Scientist: One target serine sits where the nanobody's CDR1 and CDR3 loops meet. The target is ferrous iron transport protein A from Methermicoccus shengliensis.

Its sequence is: MGRRRGHCRGAIALCDGRAGSECVVVDIEGDEAIRRRLYEMGFTPSSVVRVIASLGEGSVLVEVRGSRVGLSGSIATSVRVRSVAE

The starting nanobody is: QVQLQESGGGLVQAGGSLRLSCAASGRLFRAYNMGWFRQAPGKEREFVAAISSSGGSTYDADSVKGRFAISRDNAKNTVYLQMNSLKPEDTAVYYCAAGVDDDNIRSLAGYNYWGQGTQVTVSS

The two are predicted to dock like this:
């Protein structure tokens, strides 16, 4: 249900995450500087990310490696994830 | 994050069959592509078979085509490798692996989590 808003590109992006859902990082789209920073925060391929809250305009609050991270809509769009459907 | 444990290995006569199992921990098993690799003594680890996270696509190495079949049971968080018509050259340690890189589903680079391996020995 979290994909009705058109803020994100691609089939599965973190900005479409529902509160309470879990996903697995597939890849980071964008330039190397963005990718490196997201990798350092724990958004590496195969890592688990839990969506805590949608913050509007594609922004999300997530948990990765035990830490809470707020991502802007543009950054959250860059994080490709695979979600397990209900 | 994901722990994998293989079982089902053993000693079998040529022409025989074995079924390997790989139990995965974690709620997100369905999000991963799963693969089987093998390593014979003195050789590099090589691709055997893989199944996509959706379960809609399977892949196998030419050397096992028509003889081995990979499957997954998402309710049990388990991946299987059915091995038929076994040959002595199938003797190896078999490893279960999990990953997310669809572009590398047939290669080591596509996988981030690995089991400890289970020995399969095929005698003449």
């Amino acid at each position: 249900m979290g994909r009705r808003r058109g803020h994100c590109r691609g089939a599965i992006a973190l900005c479409d995450g529902r509160a309470g859902s879990e996903c697995v990082v597939v890849d980071i789209e964008g330039d190397e500087a963005i990718r490196r920073r997201l990798y350092e925060m724990g958004f590496t391929p195969s890592s688990v990310v839990r969506v805590i809250a949608s913050l509007g305009e594609g922004s999300v609050l997530v948990e990765v490696r035990g830490s809470r991270v707020g991502l802007s809509g543009s950054i959250a769009t860059s994080v490709r994830v695979r979600s397990v459907a209900e | 994050q994901v722990q994998l444990q293989e079982s089902g290995g053993g000693l079998v006569q040529a022409g025989g069959s074995l079924r390997l199992s790989c139990a995965a921990s974690g709620r997100l098993f369905r999000a991963y592509n799963m693969g089987w690799f093998r390593q014979a003594p003195g050789k590099e680890r090589e691709f055997v078979a893989a199944i996509s996270s959706s379960g809609g696509s399977t892949y196998d190495a030419d050397s096992v085509k028509g003889r081995f079949a990979i499957s997954r049971d998402n309710a049990k968080n388990t991946v299987y490798l059915q091995m038929n018509s076994l040959k002595p050259e199938d003797t190896a340690v078999y490893y279960c692996a999990a990953g997310v890189d669809d572009d590398n589903i047939r290669s080591l680079a596509g996988y981030n989590y690995w089991g400890q391996g289970t020995q399969v020995t095929v005698s003449s």

Colleague: That is target Ser46, which is hydrogen-bonded to binder Tyr32 and Tyr113. Numbering runs sequentially along each chain and follows no antibody scheme. However believable they seem, all the structures and binding effects here are computed, not measured.

Scientist: What does Asn112Arg do in the binder's CDR3?

Colleague: The predicted effect is neutral, so the starting design remains the incumbent, our best so far. Arginine rests against target Ser46 as asparagine does, although binder Tyr113 loses its hydrogen bond to that serine's side chain.

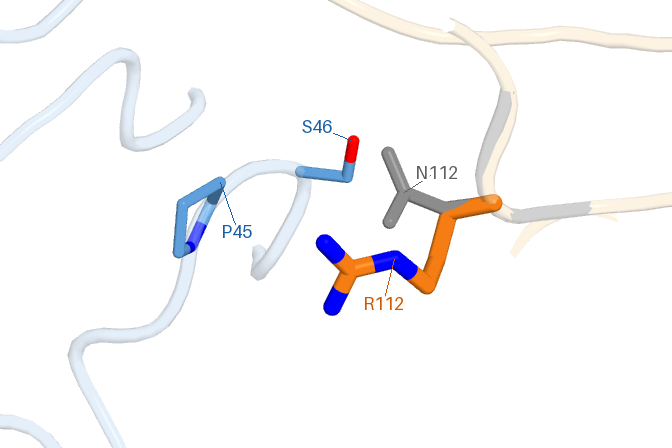
Asn112Arg is shown near target Pro45 and Ser46, with the old binder overlaid on the new pose, the old side chain gray, the new one orange and target residues blue. Here and below, any dashes link polar atoms that lie close in one sampled model; some don't hold up in repeat predictions, and the text doesn't count them.

Scientist: And Tyr32Leu, in CDR1?

Colleague: This mutant underperforms in silico. Tyrosine lies against target Val24 and Ser46 and hydrogen-bonds to the serine's backbone. Leucine has neither ring nor hydroxyl, which may explain the loss, but the mutant has no reliable pose to inspect.

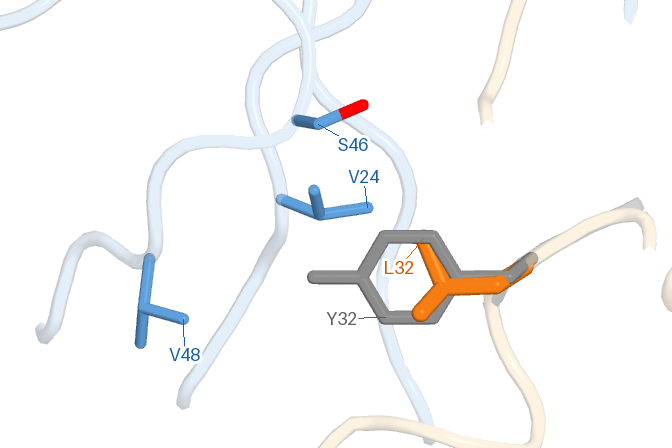
Tyr32Leu appears with target Val24, Ser46 and Val48.

Scientist: How does Val100Leu fare in CDR3?

Colleague: Its predicted effect is negative. Valine nestles against target Val26, Pro45 and Ser46, whereas leucine's placement is uncertain. Both are hydrophobic, so I suspect the longer side chain fits this spot poorly.

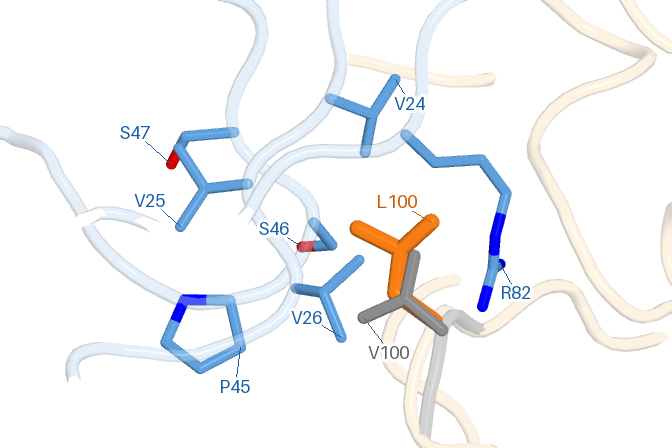
Val100Leu is overlaid on the earlier pose, among target residues including Val26, Pro45 and Ser46.

Scientist: What about Asn112Ile?

Colleague: It underperforms the incumbent in silico. Asparagine offers a polar amide beside target Ser46, and isoleucine's branched hydrocarbon may be a poorer neighbor for a hydroxyl. That is an inference, since this complex cannot be modelled with confidence.

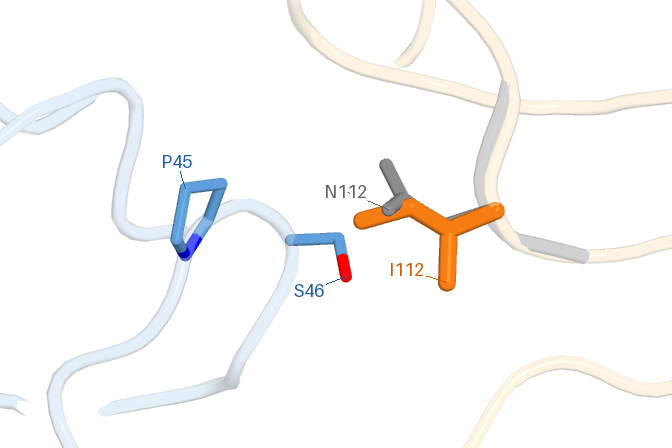
Asn112Ile is overlaid on the earlier pose beside target Pro45 and Ser46.

Scientist: What happens with Tyr32Lys?

Colleague: The predicted effect is negative, and no dependable pose emerges. A flexible, charged chain is probably a poor substitute for the ring covering hydrophobic target Val24, even though lysine can donate hydrogen bonds.

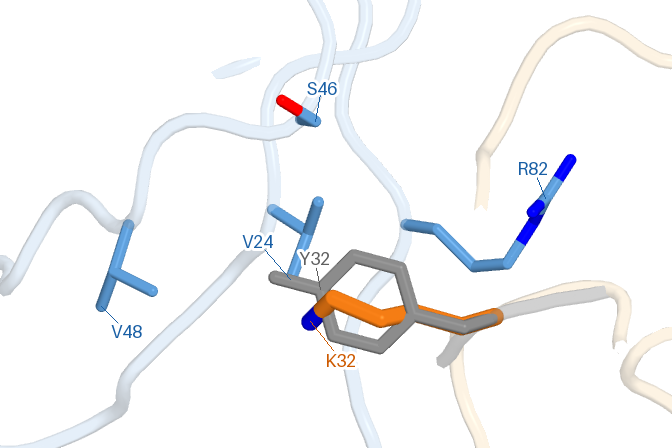
Tyr32Lys is overlaid on the earlier pose with target Val24, Ser46, Val48 and Arg82.

Scientist: And Gly99Asn, in CDR3?

Colleague: In silico, it underperforms. Contacts don't explain why: the glycine has no lasting contact with the target, and the mutant's placement is unclear. Perhaps the loop needs glycine's small size or backbone freedom to position binder Val100.

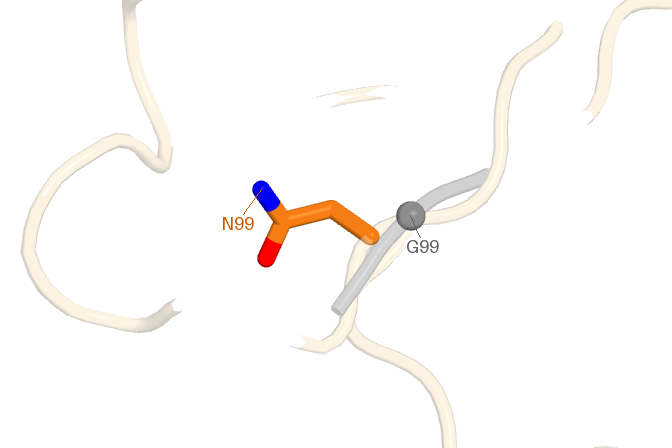
Gly99Asn is shown with no target residue near enough to draw.

Scientist: How does Tyr32Asn compare?

Colleague: Negative is the predicted effect here, with the binding geometry unresolved. Asparagine can form hydrogen bonds, but is probably too short to cover target Val24 and reach the Ser46 backbone. Leucine, lysine and asparagine all fall short, suggesting that tyrosine's combination of shape and chemistry matters.

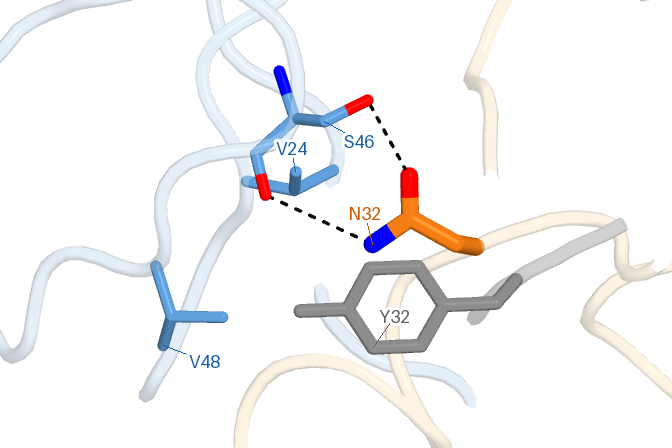
Tyr32Asn is drawn with target Val24, Ser46 and Val48.

Scientist: What comes of Asn112Phe?

Colleague: That replacement underperforms in silico. It swaps the amide next to target Ser46 for a rigid, nonpolar ring, and yields no trustworthy pose. As with isoleucine, the lost polarity may be to blame.

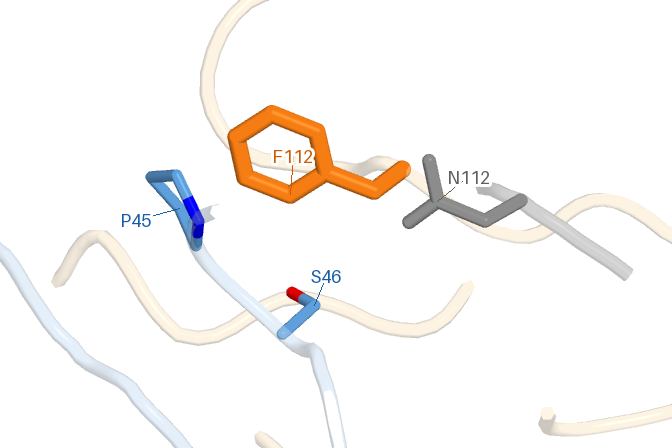
Asn112Phe appears beside target Pro45 and Ser46.

Scientist: What about Arg30Met, in CDR1?

Colleague: It has a negative predicted effect. Arginine only grazes target Val84 and Ala85, and methionine cannot be placed reliably, so the contacts offer little explanation. The charge may matter, or this edge may simply suit a polar residue.

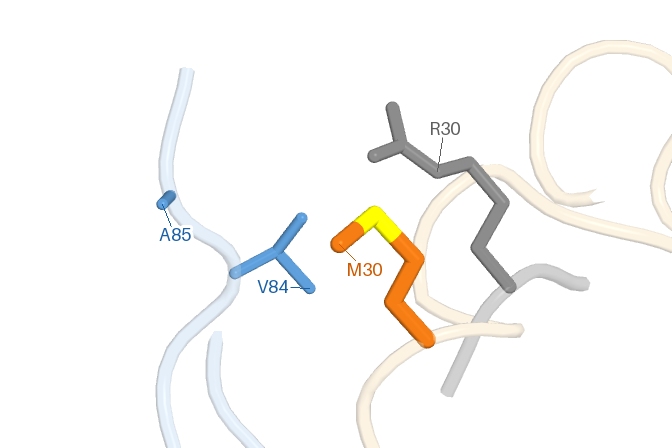
Arg30Met is shown with target Val84 and Ala85.

Scientist: And next door, Ala31Trp?

Colleague: The mutant underperforms in silico. Alanine sits against target Val24 while making a backbone hydrogen bond to target Arg82. Such a close approach probably leaves no room for an indole ring, though the new arrangement is uncertain.

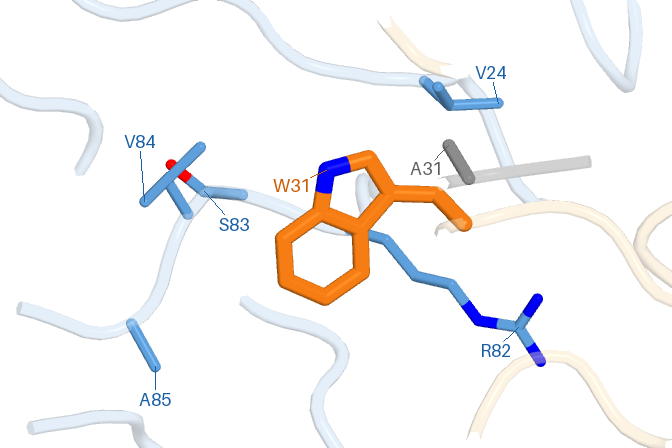
Ala31Trp is drawn with target Val24, Arg82, Ser83, Val84 and Ala85.

Scientist: How does Asn112Ser turn out?

Colleague: It is about level with the incumbent in silico and is not kept. Serine trades asparagine's packing against target Ser46 for a hydrogen bond, while binder Tyr113 loses its own bond to that side chain. The gain and loss may cancel.

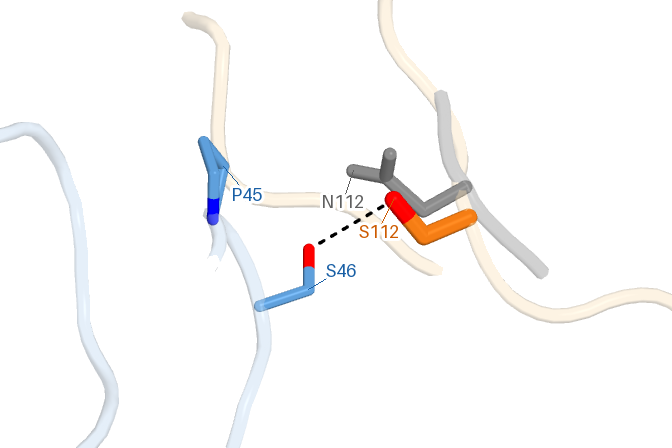
Asn112Ser appears with target Pro45 and Ser46.

Scientist: What does Ser53Trp do in CDR2?

Colleague: It outperforms the starting design in silico and becomes the incumbent. Serine scarcely reaches target Arg82, whereas tryptophan lies against both Arg82 and target Gly10. A broad aromatic face suits an arginine side chain and the exposed backbone of glycine, so the added packing plausibly explains the gain.

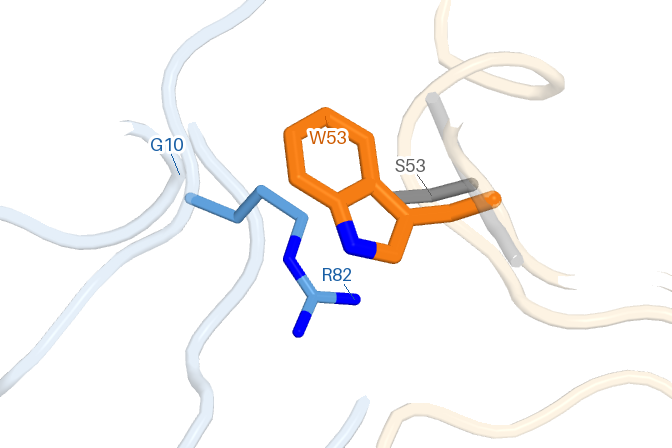
Ser53Trp is shown with target Gly10 and Arg82.

Scientist: With Trp53 in the binder, what about Asn112Leu?

Colleague: The predicted effect is negative. Asparagine's contact with target Ser46 gives way to an uncertain pose. Isoleucine, phenylalanine and leucine all lose ground here, while long arginine and small serine are tolerated, which points to polarity more than size.

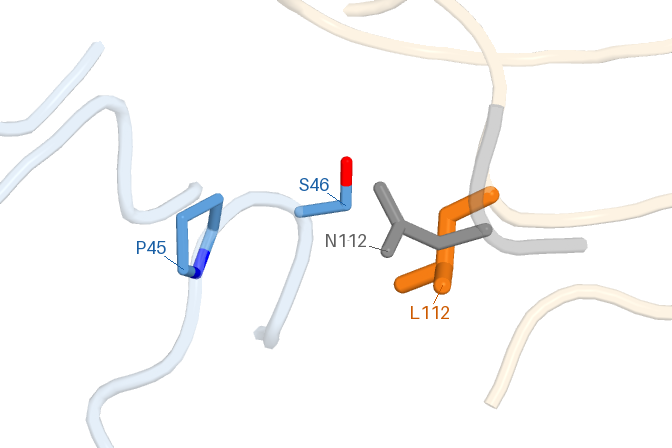
Asn112Leu is drawn beside target Pro45 and Ser46.

Scientist: And Ala31Gln?

Colleague: It underperforms in silico by a wide margin. In the incumbent, alanine is tucked against target Val24 and Arg82 and keeps its backbone hydrogen bond to the latter. Glutamine gives no convincing pose. Since both a polar and an aromatic replacement do worse, crowding is the likely common cause.

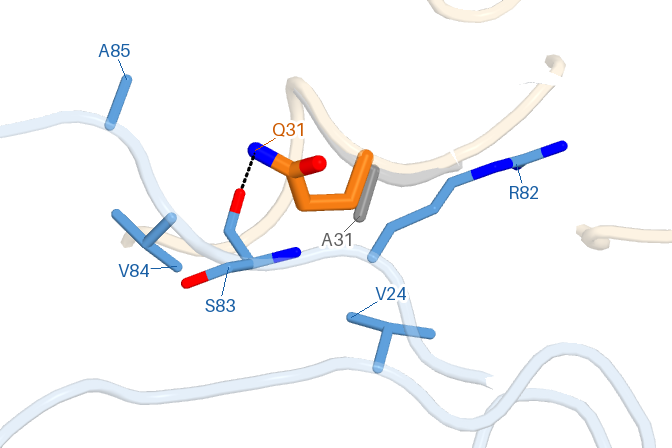
Ala31Gln appears with target Val24, Arg82, Ser83, Val84 and Ala85.

Scientist: How does Tyr113Ile fare in CDR3?

Colleague: The predicted effect is positive, and it joins Ser53Trp in the incumbent. Isoleucine still touches target Ser46 but gives up tyrosine's hydrogen bond to its backbone. Meanwhile, binder Asn112 gains a hydrogen bond to Ser46, and binder Trp53 loses contact with target Gly10. The smaller side chain may let its neighbor settle better, but these mixed changes don't fully explain the gain.

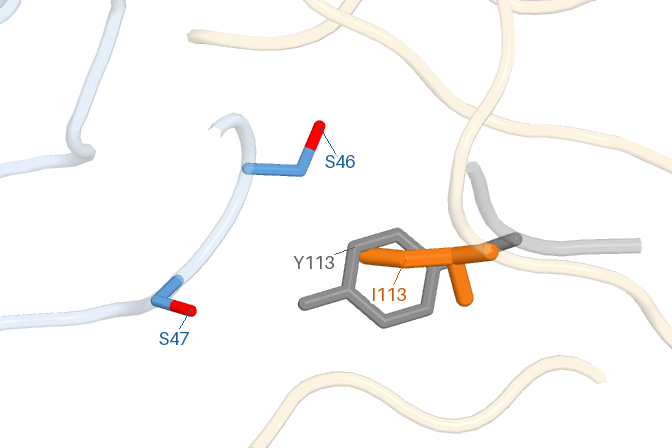
Tyr113Ile is shown with target Ser46 and Ser47.

Scientist: What happens with Leu28Thr, in CDR1?

Colleague: This mutant outperforms the incumbent in silico and takes its place. Leucine contacts target Glu22, Cys23, Val24 and Val48, while threonine sits against target Val24, Val48 and Val84. Binder Trp53 also regains its contact with target Gly10. Threonine's compact, branched shape may suit the cluster of valines, and no hydrogen bond to the target appears for its hydroxyl.

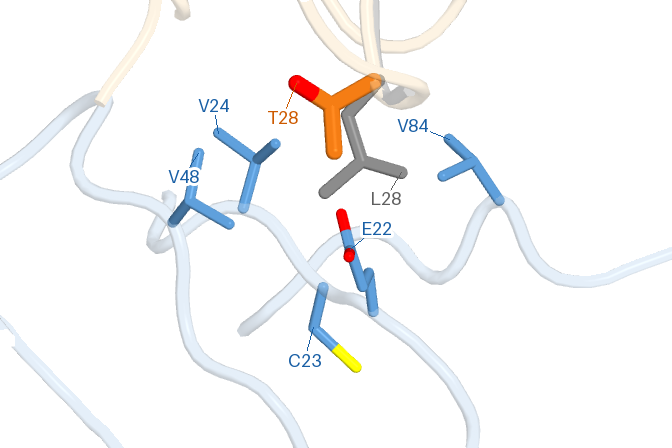
Leu28Thr is drawn with target Glu22, Cys23, Val24, Val48 and Val84.

Scientist: Which design is best overall?

Colleague: The one carrying Leu28Thr, Ser53Trp and Tyr113Ile. It far outperforms the start in silico, although confidence in its predicted interface is only moderate.

Its sequence is: QVQLQESGGGLVQAGGSLRLSCAASGRTFRAYNMGWFRQAPGKEREFVAAISWSGGSTYDADSVKGRFAISRDNAKNTVYLQMNSLKPEDTAVYYCAAGVDDDNIRSLAGYNIWGQGTQVTVSS

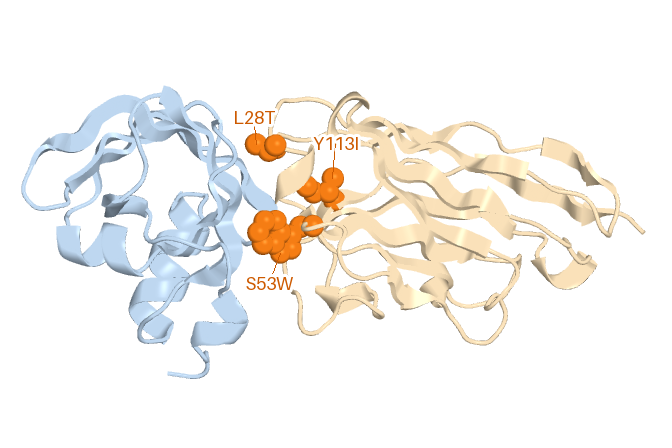
The whole final complex shows the target in pale blue and the binder in pale orange, with Leu28Thr, Ser53Trp and Tyr113Ile as orange spheres.

Scientist: So what does this target want from a binder?

Colleague: The predictions favor a close fit over its valine-rich strands. On the binder, that means compact threonine at 28, tiny alanine at 31, tyrosine at 32 spanning target Val24 and Ser46, and valine at 100. Bulk is rewarded at binder position 53, where tryptophan covers target Gly10 and Arg82. Beside target Ser46, they favor a polar residue at binder position 112 and isoleucine over tyrosine at 113.

The modelled interface also has salt bridges from binder Arg27 to target Glu22 and from binder Asp102 to target Arg82, plus a hydrogen bond from binder Gln1 to the backbone of target Val48, though no mutant tests these. Binder Arg30 ends up hydrogen-bonded to the backbone of target Val84.

The predictions argue against enlarging binder Ala31, Gly99 or Val100, giving up Tyr32, swapping Arg30 for methionine, or putting a hydrophobic side chain at 112.